Mutating a minibinder against a Bacteroidales AbrB/MazE/SpoVT family protein

The target is an AbrB/MazE/SpoVT family DNA-binding domain-containing protein from Bacteroidales, possibly just one domain of it.

Target sequence: MIKLLEHTRRPDITFCRNGRIYITARVARLLSLRPGDALNIAVSNGEYLLHAIHLHNAIGRHEAQCFPTKKGRGNNLSANSVRLCRALLNSVGVTADRASYMIGEAFVQDSVTYVPIITLHPL

Starting minibinder, 87 residues: SIAQKIIDVVLGFAAGVEGLKLNKKDLDKLQKDVKKELAKLGMKDAEVGWFEKEKAYVLFVDFDDNLIFFYISKENGKLLDTDDKNQ

Modelled complex:
Amino acid sequence: MIKLLEHTRRPDITFCRNGRIYITARVARLLSLRPGDALNIAVSNGEYLLHAIHLHNAIGRHEAQCFPTKKGRGNNLSANSVRLCRALLNSVGVTADRASYMIGEAFVQDSVTYVPIITLHPL
Amino acid sequence: SIAQKIIDVVLGFAAGVEGLKLNKKDLDKLQKDVKKELAKLGMKDAEVGWFEKEKAYVLFVDFDDNLIFFYISKENGKLLDTDDKNQ
């Protein structure tokens, strides 16, 4: 039986099957992502880990290059990668056009900051 | 195509800054000019913005799942590359 509770749910990151990734300012701060940096996803022990690729002098095409967007609050970022979005959504069994997730606690390994995506409890 | 219409608009305004050393105010003007022209062509919901990299400003246009980046040299206003991130 369902008990109704009012919840404040704020996604940390959203992946769309069309390739759009919506990145909250919270995630961007944790990863030190700036416009022009790229977002990537590593997989370890069944976990999906966000990390940044910092692009110093790069010109030209960069998958999942982050850019500022008015379609969010504050300093939210967007990125575009059909490969990452479909790889994630297919791997976790999502058939919908998008899914939103909370993140776990950030950690540093080998001087790289990783932010886990909590895929077991989509929003 | 929508992408080609966007490219044509941006290239038209980018030609006006070729040869100039650019600053952030120049990009603000480019952004406004591009957005206004896209609106005249029926793309009122187009998002036009820019961000800074080390040696280039990057102007972007996002409309109807067409996302295109335009890399413009800070030093001389030349268009360096155009990248359609949706394809």

The site centres on the target strand carrying Gln65 and Phe67 and the preceding loop, roughly Leu55 to Ala64, with Arg20, Gly36 and Lys70 also taking part. The binder meets it with four strands and their loops. All structures and binding effects here are computed rather than measured. Each variant is compared with the parent, meaning the best design so far.

1. D81F replaces an aspartate on binder strand 4 that only grazes target Ile59, Gly60 and Arg61. Computed binding goes up sharply, and this becomes the parent. Phe81 lies against all three residues, and binder Lys53 gains a hydrogen bond to the target's Gly36 backbone. The ring probably covers nonpolar loop surface that a short, charged side chain cannot use.

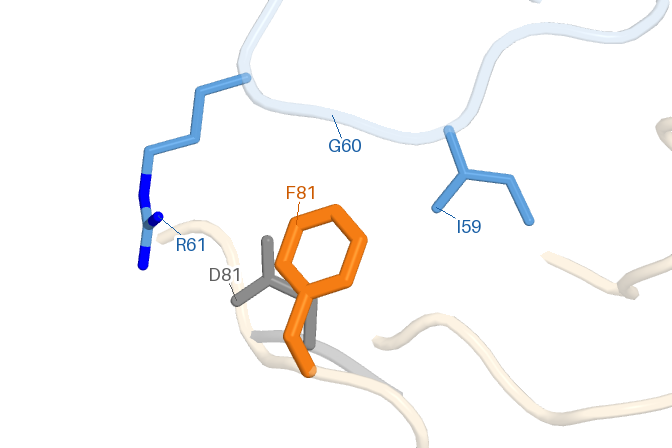
D81F beside target Ile59, Gly60 and Arg61, with the old side chain gray, the new one orange and target residues blue. Dashes in these pictures mark polar contacts in a single prediction; only those that persist from model to model count as bonds in the text.

2. D83V, also on strand 4, removes an aspartate that rests against target Arg61 and forms a salt bridge with it. The mutation is predicted to be strongly deleterious. Valine still touches Arg61, but the salt bridge goes, as does the bond from binder Lys53 to target Gly36. Contact alone seems a poor substitute for the carboxylate.

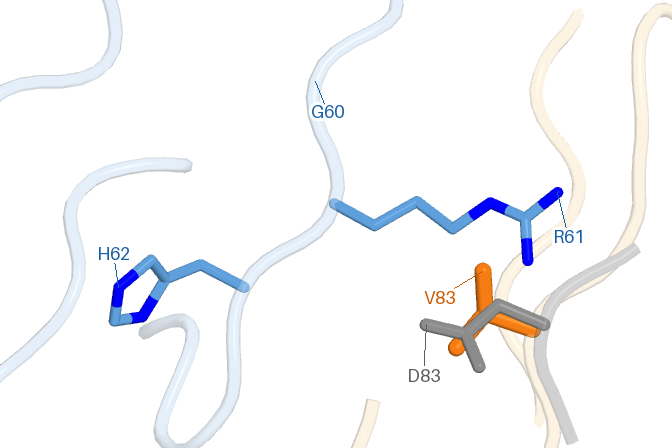
D83V with target Gly60, Arg61 and His62.

3. A56Y enlarges a strand 2 alanine in faint contact with target Ile59. It is predicted to impair binding. The tyrosine hydrogen-bonds to the backbone of target Asn57 and Ala58, while binder Lys53 trades its bonds to target Leu55 and Gln65 for one to His56. That rearrangement may cost more than the added contacts return.

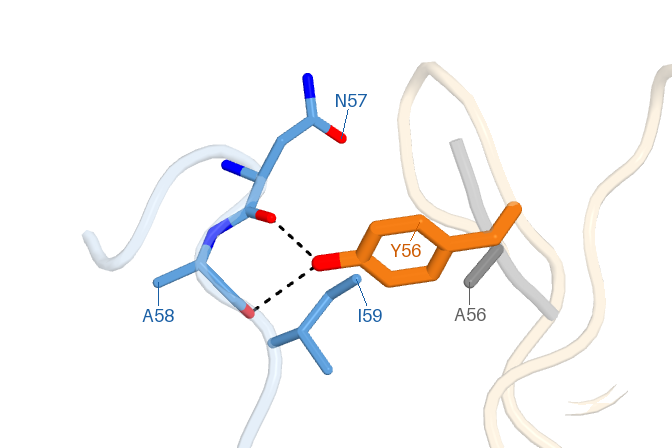
A56Y with target Asn57, Ala58 and Ile59.

4. Y71F takes the hydroxyl off a strand 3 tyrosine that sits against target Ile59 and hydrogen-bonds to Gln65 and the Gly60 backbone. Computed binding goes down steeply. Phenylalanine makes neither bond and hardly reaches those residues, and binder Lys53 loses its bonds to target Gly36 and Gln65. The hydroxyl appears to hold a polar network together.

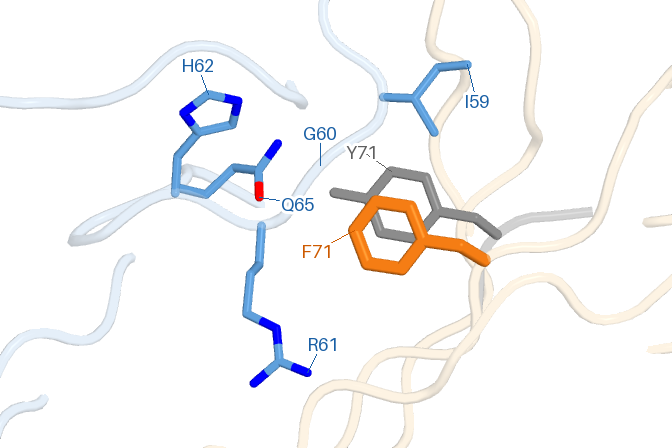
Y71F with target Ile59, Gly60 and Gln65.

5. K53A shortens a binder loop lysine that hydrogen-bonds to target Gln65 and the backbone of Gly36, Leu55 and Ala58. The change is predicted to be deleterious. Alanine has no lasting target contact, and binder Tyr71 loses its bond to target Gly60, although binder Lys85 picks up target Gln65. Lysine's length and amino group probably let it link several acceptors at once.

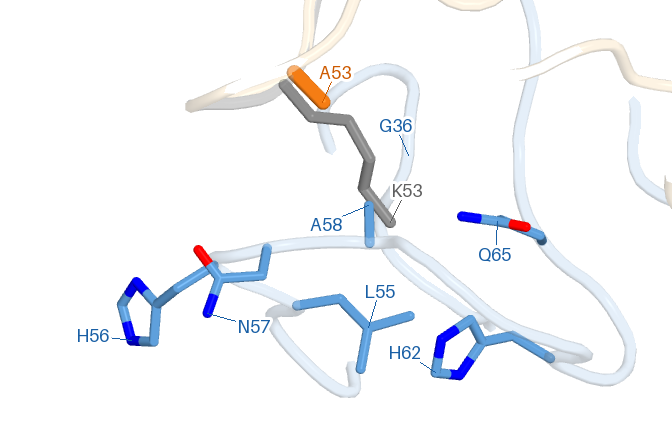
K53A with target Gly36, Leu55, Ala58 and Gln65.

6. Q31E puts an acid on helix 2, where the glutamine has no steady contact with the target. It is predicted to be neutral and is not kept. Glu31 only brushes target Lys70, apparently too loosely for the opposite charges to matter.

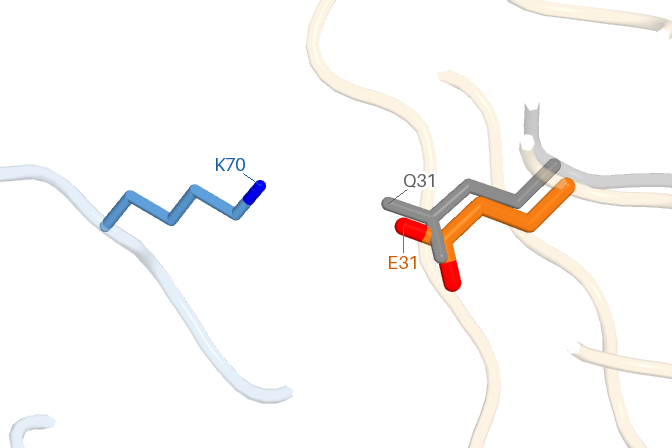
Q31E with target Lys70.

7. K85Q changes a binder loop lysine that hydrogen-bonds to the backbone of target His62. This is predicted to improve binding and joins D81F in the parent. Glutamine keeps the bond, and the backbone of binder Asp84 gains one to target Arg61. Removing a positive charge near that arginine may help the loop settle.

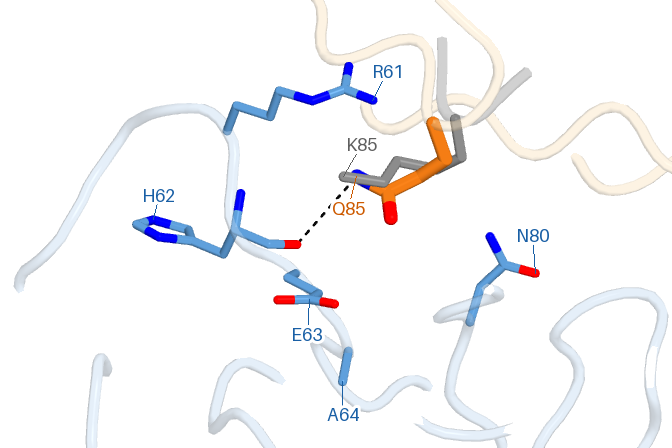
K85Q with target Arg61, His62, Glu63, Ala64 and Asn80.

8. D83S puts a small polar residue in place of the aspartate paired with target Arg61. Computed binding goes down. Serine scarcely meets Arg61, the salt bridge is gone, and binder Gln85 loses its bond to target His62. Together with the valine result, this suggests that the position prefers an acid, and that a hydroxyl does not suffice.

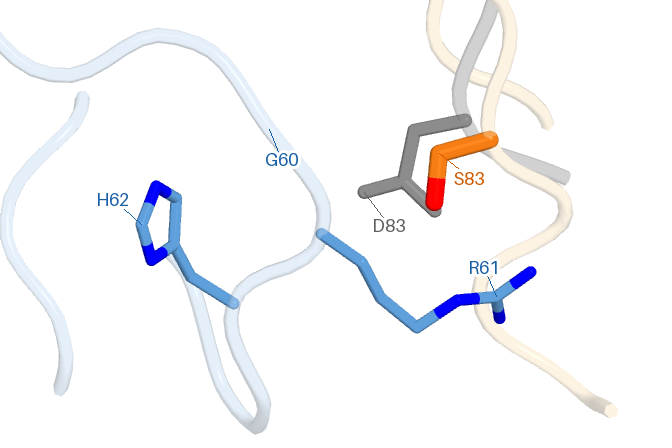
D83S with target Gly60, Arg61 and His62.

9. F69N exchanges a strand 3 phenylalanine, packed against target Phe67, for a small amide. It is predicted to impair binding severely. Asn69 loses Phe67 and makes only marginal contact with target Gln65, which probably leaves a hydrophobic patch poorly covered.

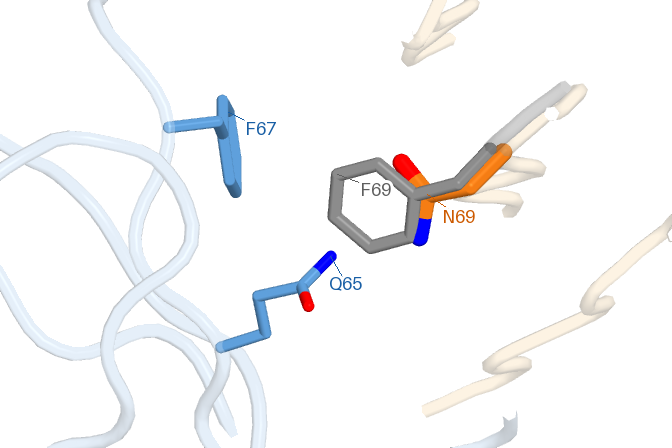
F69N with target Gln65 and Phe67.

10. K53I+F69N+Q85E alters the lysine bonded to target Gly36, Leu55, Ala58 and Gln65, the ring on target Phe67, and the glutamine bonded to target His62. The combination is predicted to be strongly deleterious. All those interactions disappear, along with the salt bridge from binder Asp83 to target Arg61. F69N is very costly alone and could explain much of this, but the shares of the other two are unknown.

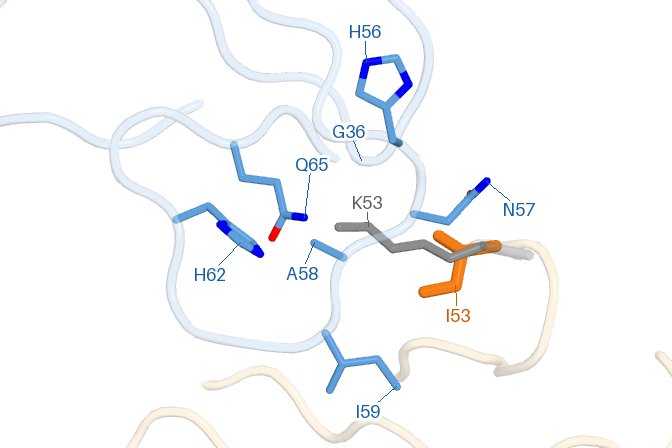
K53I with target Gly36, Asn57, Ala58, Ile59 and Gln65.

11. E54D shortens a binder loop glutamate that hydrogen-bonds to target Asn57 and pairs backbone to backbone with His56. Computed binding is essentially unchanged, so the parent stays. Aspartate loses the Asn57 bond but keeps the backbone one and touches both residues, suggesting that the longer reach matters little.

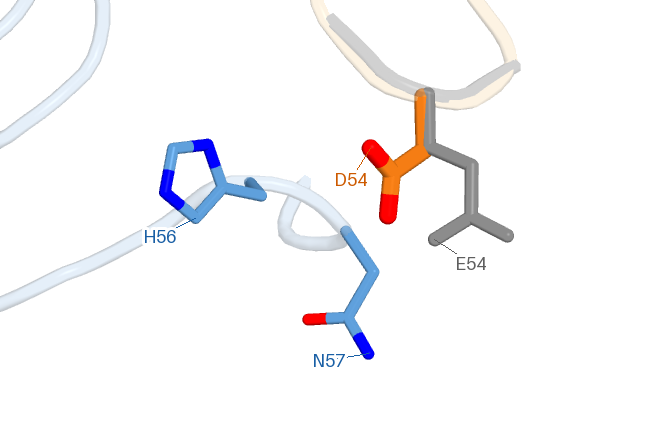
E54D with target His56 and Asn57.

12. Y71H substitutes a smaller, polar ring for the tyrosine that engages target Ile59, Gly60 and Gln65. Predicted binding falls a long way. The variant cannot be placed reliably on the target, so there are no contacts to interpret. As with phenylalanine, the missing ingredient may be a hydrogen-bonding group at tyrosine's full reach.

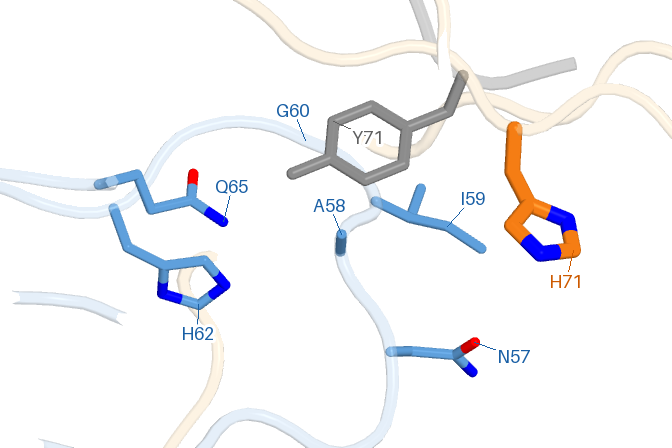
Y71H with target Ile59, Gly60 and Gln65.

13. E47L+F69W+L80M changes a strand 1 glutamate bonded to the target's Lys70 backbone, the ring on target Phe67, and a strand 4 leucine that skims target Ile59. Together they are predicted to impair binding greatly. Trp69 contacts target Gln65, Cys66 and Phe67, and Met80 settles on Ile59, but Leu47 lacks the hydrogen bond and binder Phe51 comes off target Gln65 and Phe67. Crowding or the lost bond could be responsible, though no mutation is tested separately.

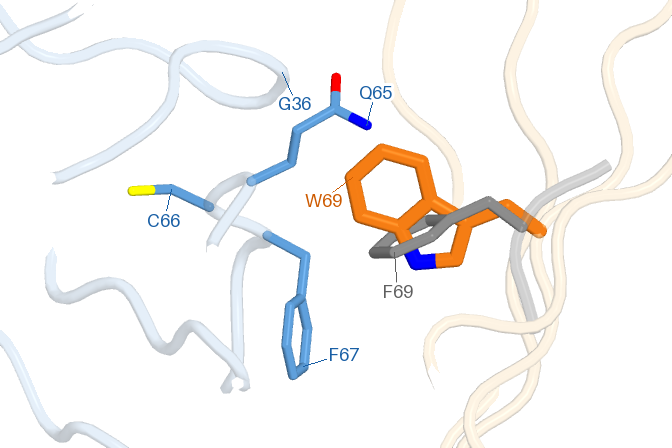
F69W with target Gly36, Gln65, Cys66 and Phe67.

14. L41K replaces a helix 2 leucine that makes no persistent target contact. The mutation is predicted to be neutral, and the parent is unchanged. Lys41 also stays off the interface, which probably explains the indifference, even though binder Gln85 loses its bond to target His62.

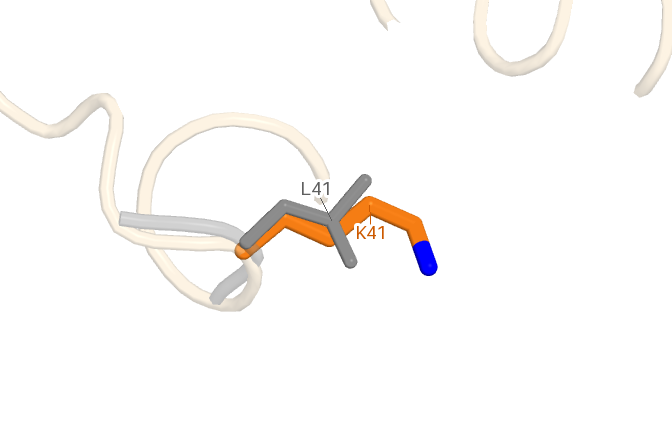
L41K, with no target residue close enough to draw.

15. L27R+L41K+D64K adds positive charge at two helix 2 positions and one loop position, none in steady contact with the target. The set is predicted to be beneficial, and all three enter the parent. The new side chains remain off the target, but binder Asp65 gains a salt bridge to target Arg20 and binder Asp62 meets target Phe67. Some contacts lapse, including the bond from binder Tyr71 to target Gly60. The effect looks indirect and cannot be assigned to one mutation, although L41K alone is neutral.

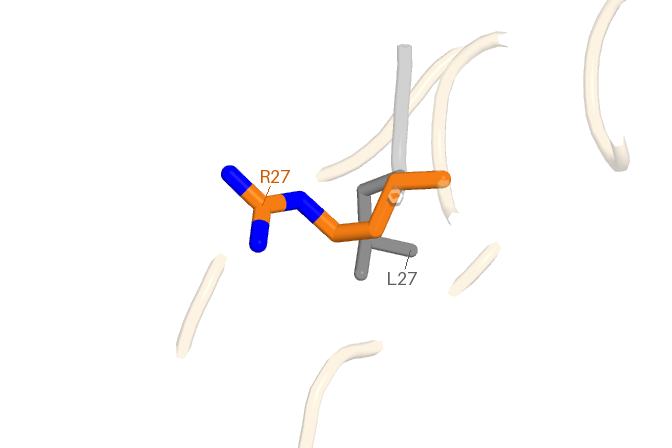
L27R, with no target residue close enough to draw.

16. D83V returns in this parent, where the aspartate rests on target Arg61 and hydrogen-bonds to Gln65 and the His62 backbone. Computed binding again goes down sharply. Valine retains only the Arg61 contact, and binder Asp65 loses its salt bridge to target Arg20. The carboxylate's partners differ between parents, but its polar interactions seem important in both.

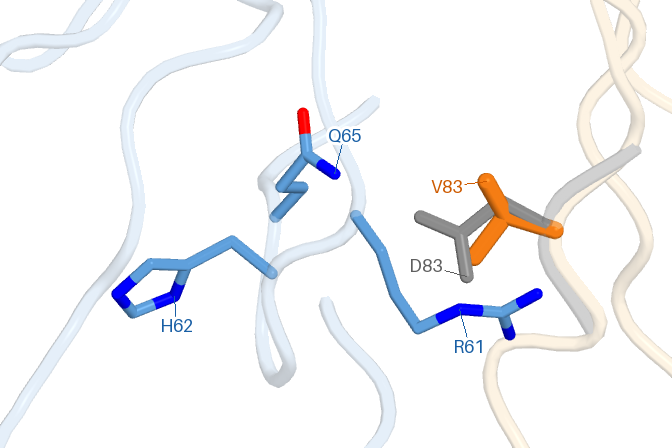
D83V with target Arg61, His62 and Gln65.

17. D62Y+L67S+F69T replaces three binder residues that touch target Phe67. Asp62, on strand 2, also forms a salt bridge with target Arg20, and Leu67, on strand 3, touches target Asn80. The variant is predicted to be strongly deleterious. No trustworthy binding geometry emerges, so the cause is uncertain, but losing both a charge pair and hydrophobic cover is plausible.

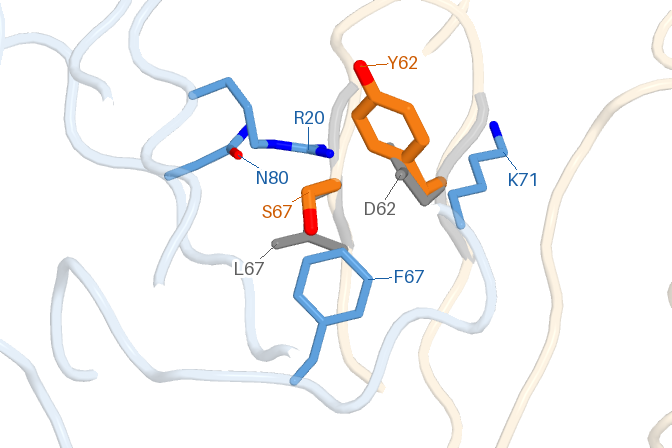
D62Y and L67S, laid onto the parent's pose, with target Arg20, Phe67, Lys71 and Asn80.

The best design overall is L27R+L41K+D64K+D81F+K85Q. It is predicted to bind far better than the start, with a confidently modelled interface.

Final sequence: SIAQKIIDVVLGFAAGVEGLKLNKKDRDKLQKDVKKELAKKGMKDAEVGWFEKEKAYVLFVDFKDNLIFFYISKENGKLLFTDDQNQ

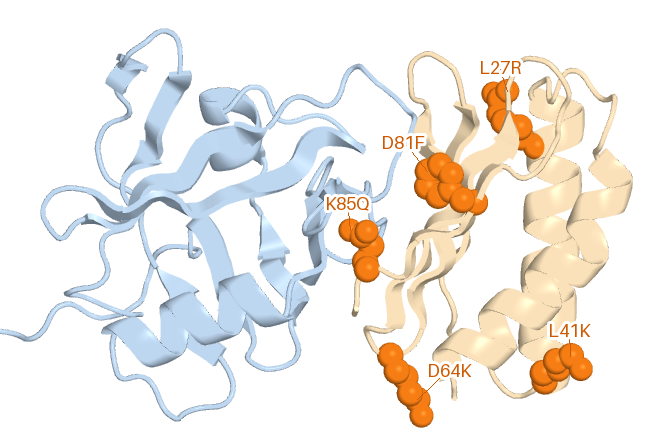
The whole final complex, with the target pale blue, the binder pale orange and side chains that differ from the start as orange spheres.

For this target, the predictions favor hydrophobic cover in two places. Binder Phe51, Phe60, Leu67 and Phe69 gather around target Phe67, while a phenylalanine at binder position 81 lies on the target loop from Ile59 to Arg61 and gives the only large predicted gain.

They also favor specific polar side chains around target Gln65: a long lysine donor at binder position 53, a tyrosine with its hydroxyl at 71, an aspartate at 83, and glutamine over lysine at 85. Further out, binder Asp62 and Asp65 pair with target Arg20, and binder Glu47 bonds to target Thr69 and Lys70, though none of these acids is tested alone.

The changes to avoid are a small polar residue at binder position 69, a bulky tyrosine at 56, and removal of the polar groups at 53, 71 or 83. Extra contacts are no guarantee of better computed binding when they disturb existing ones.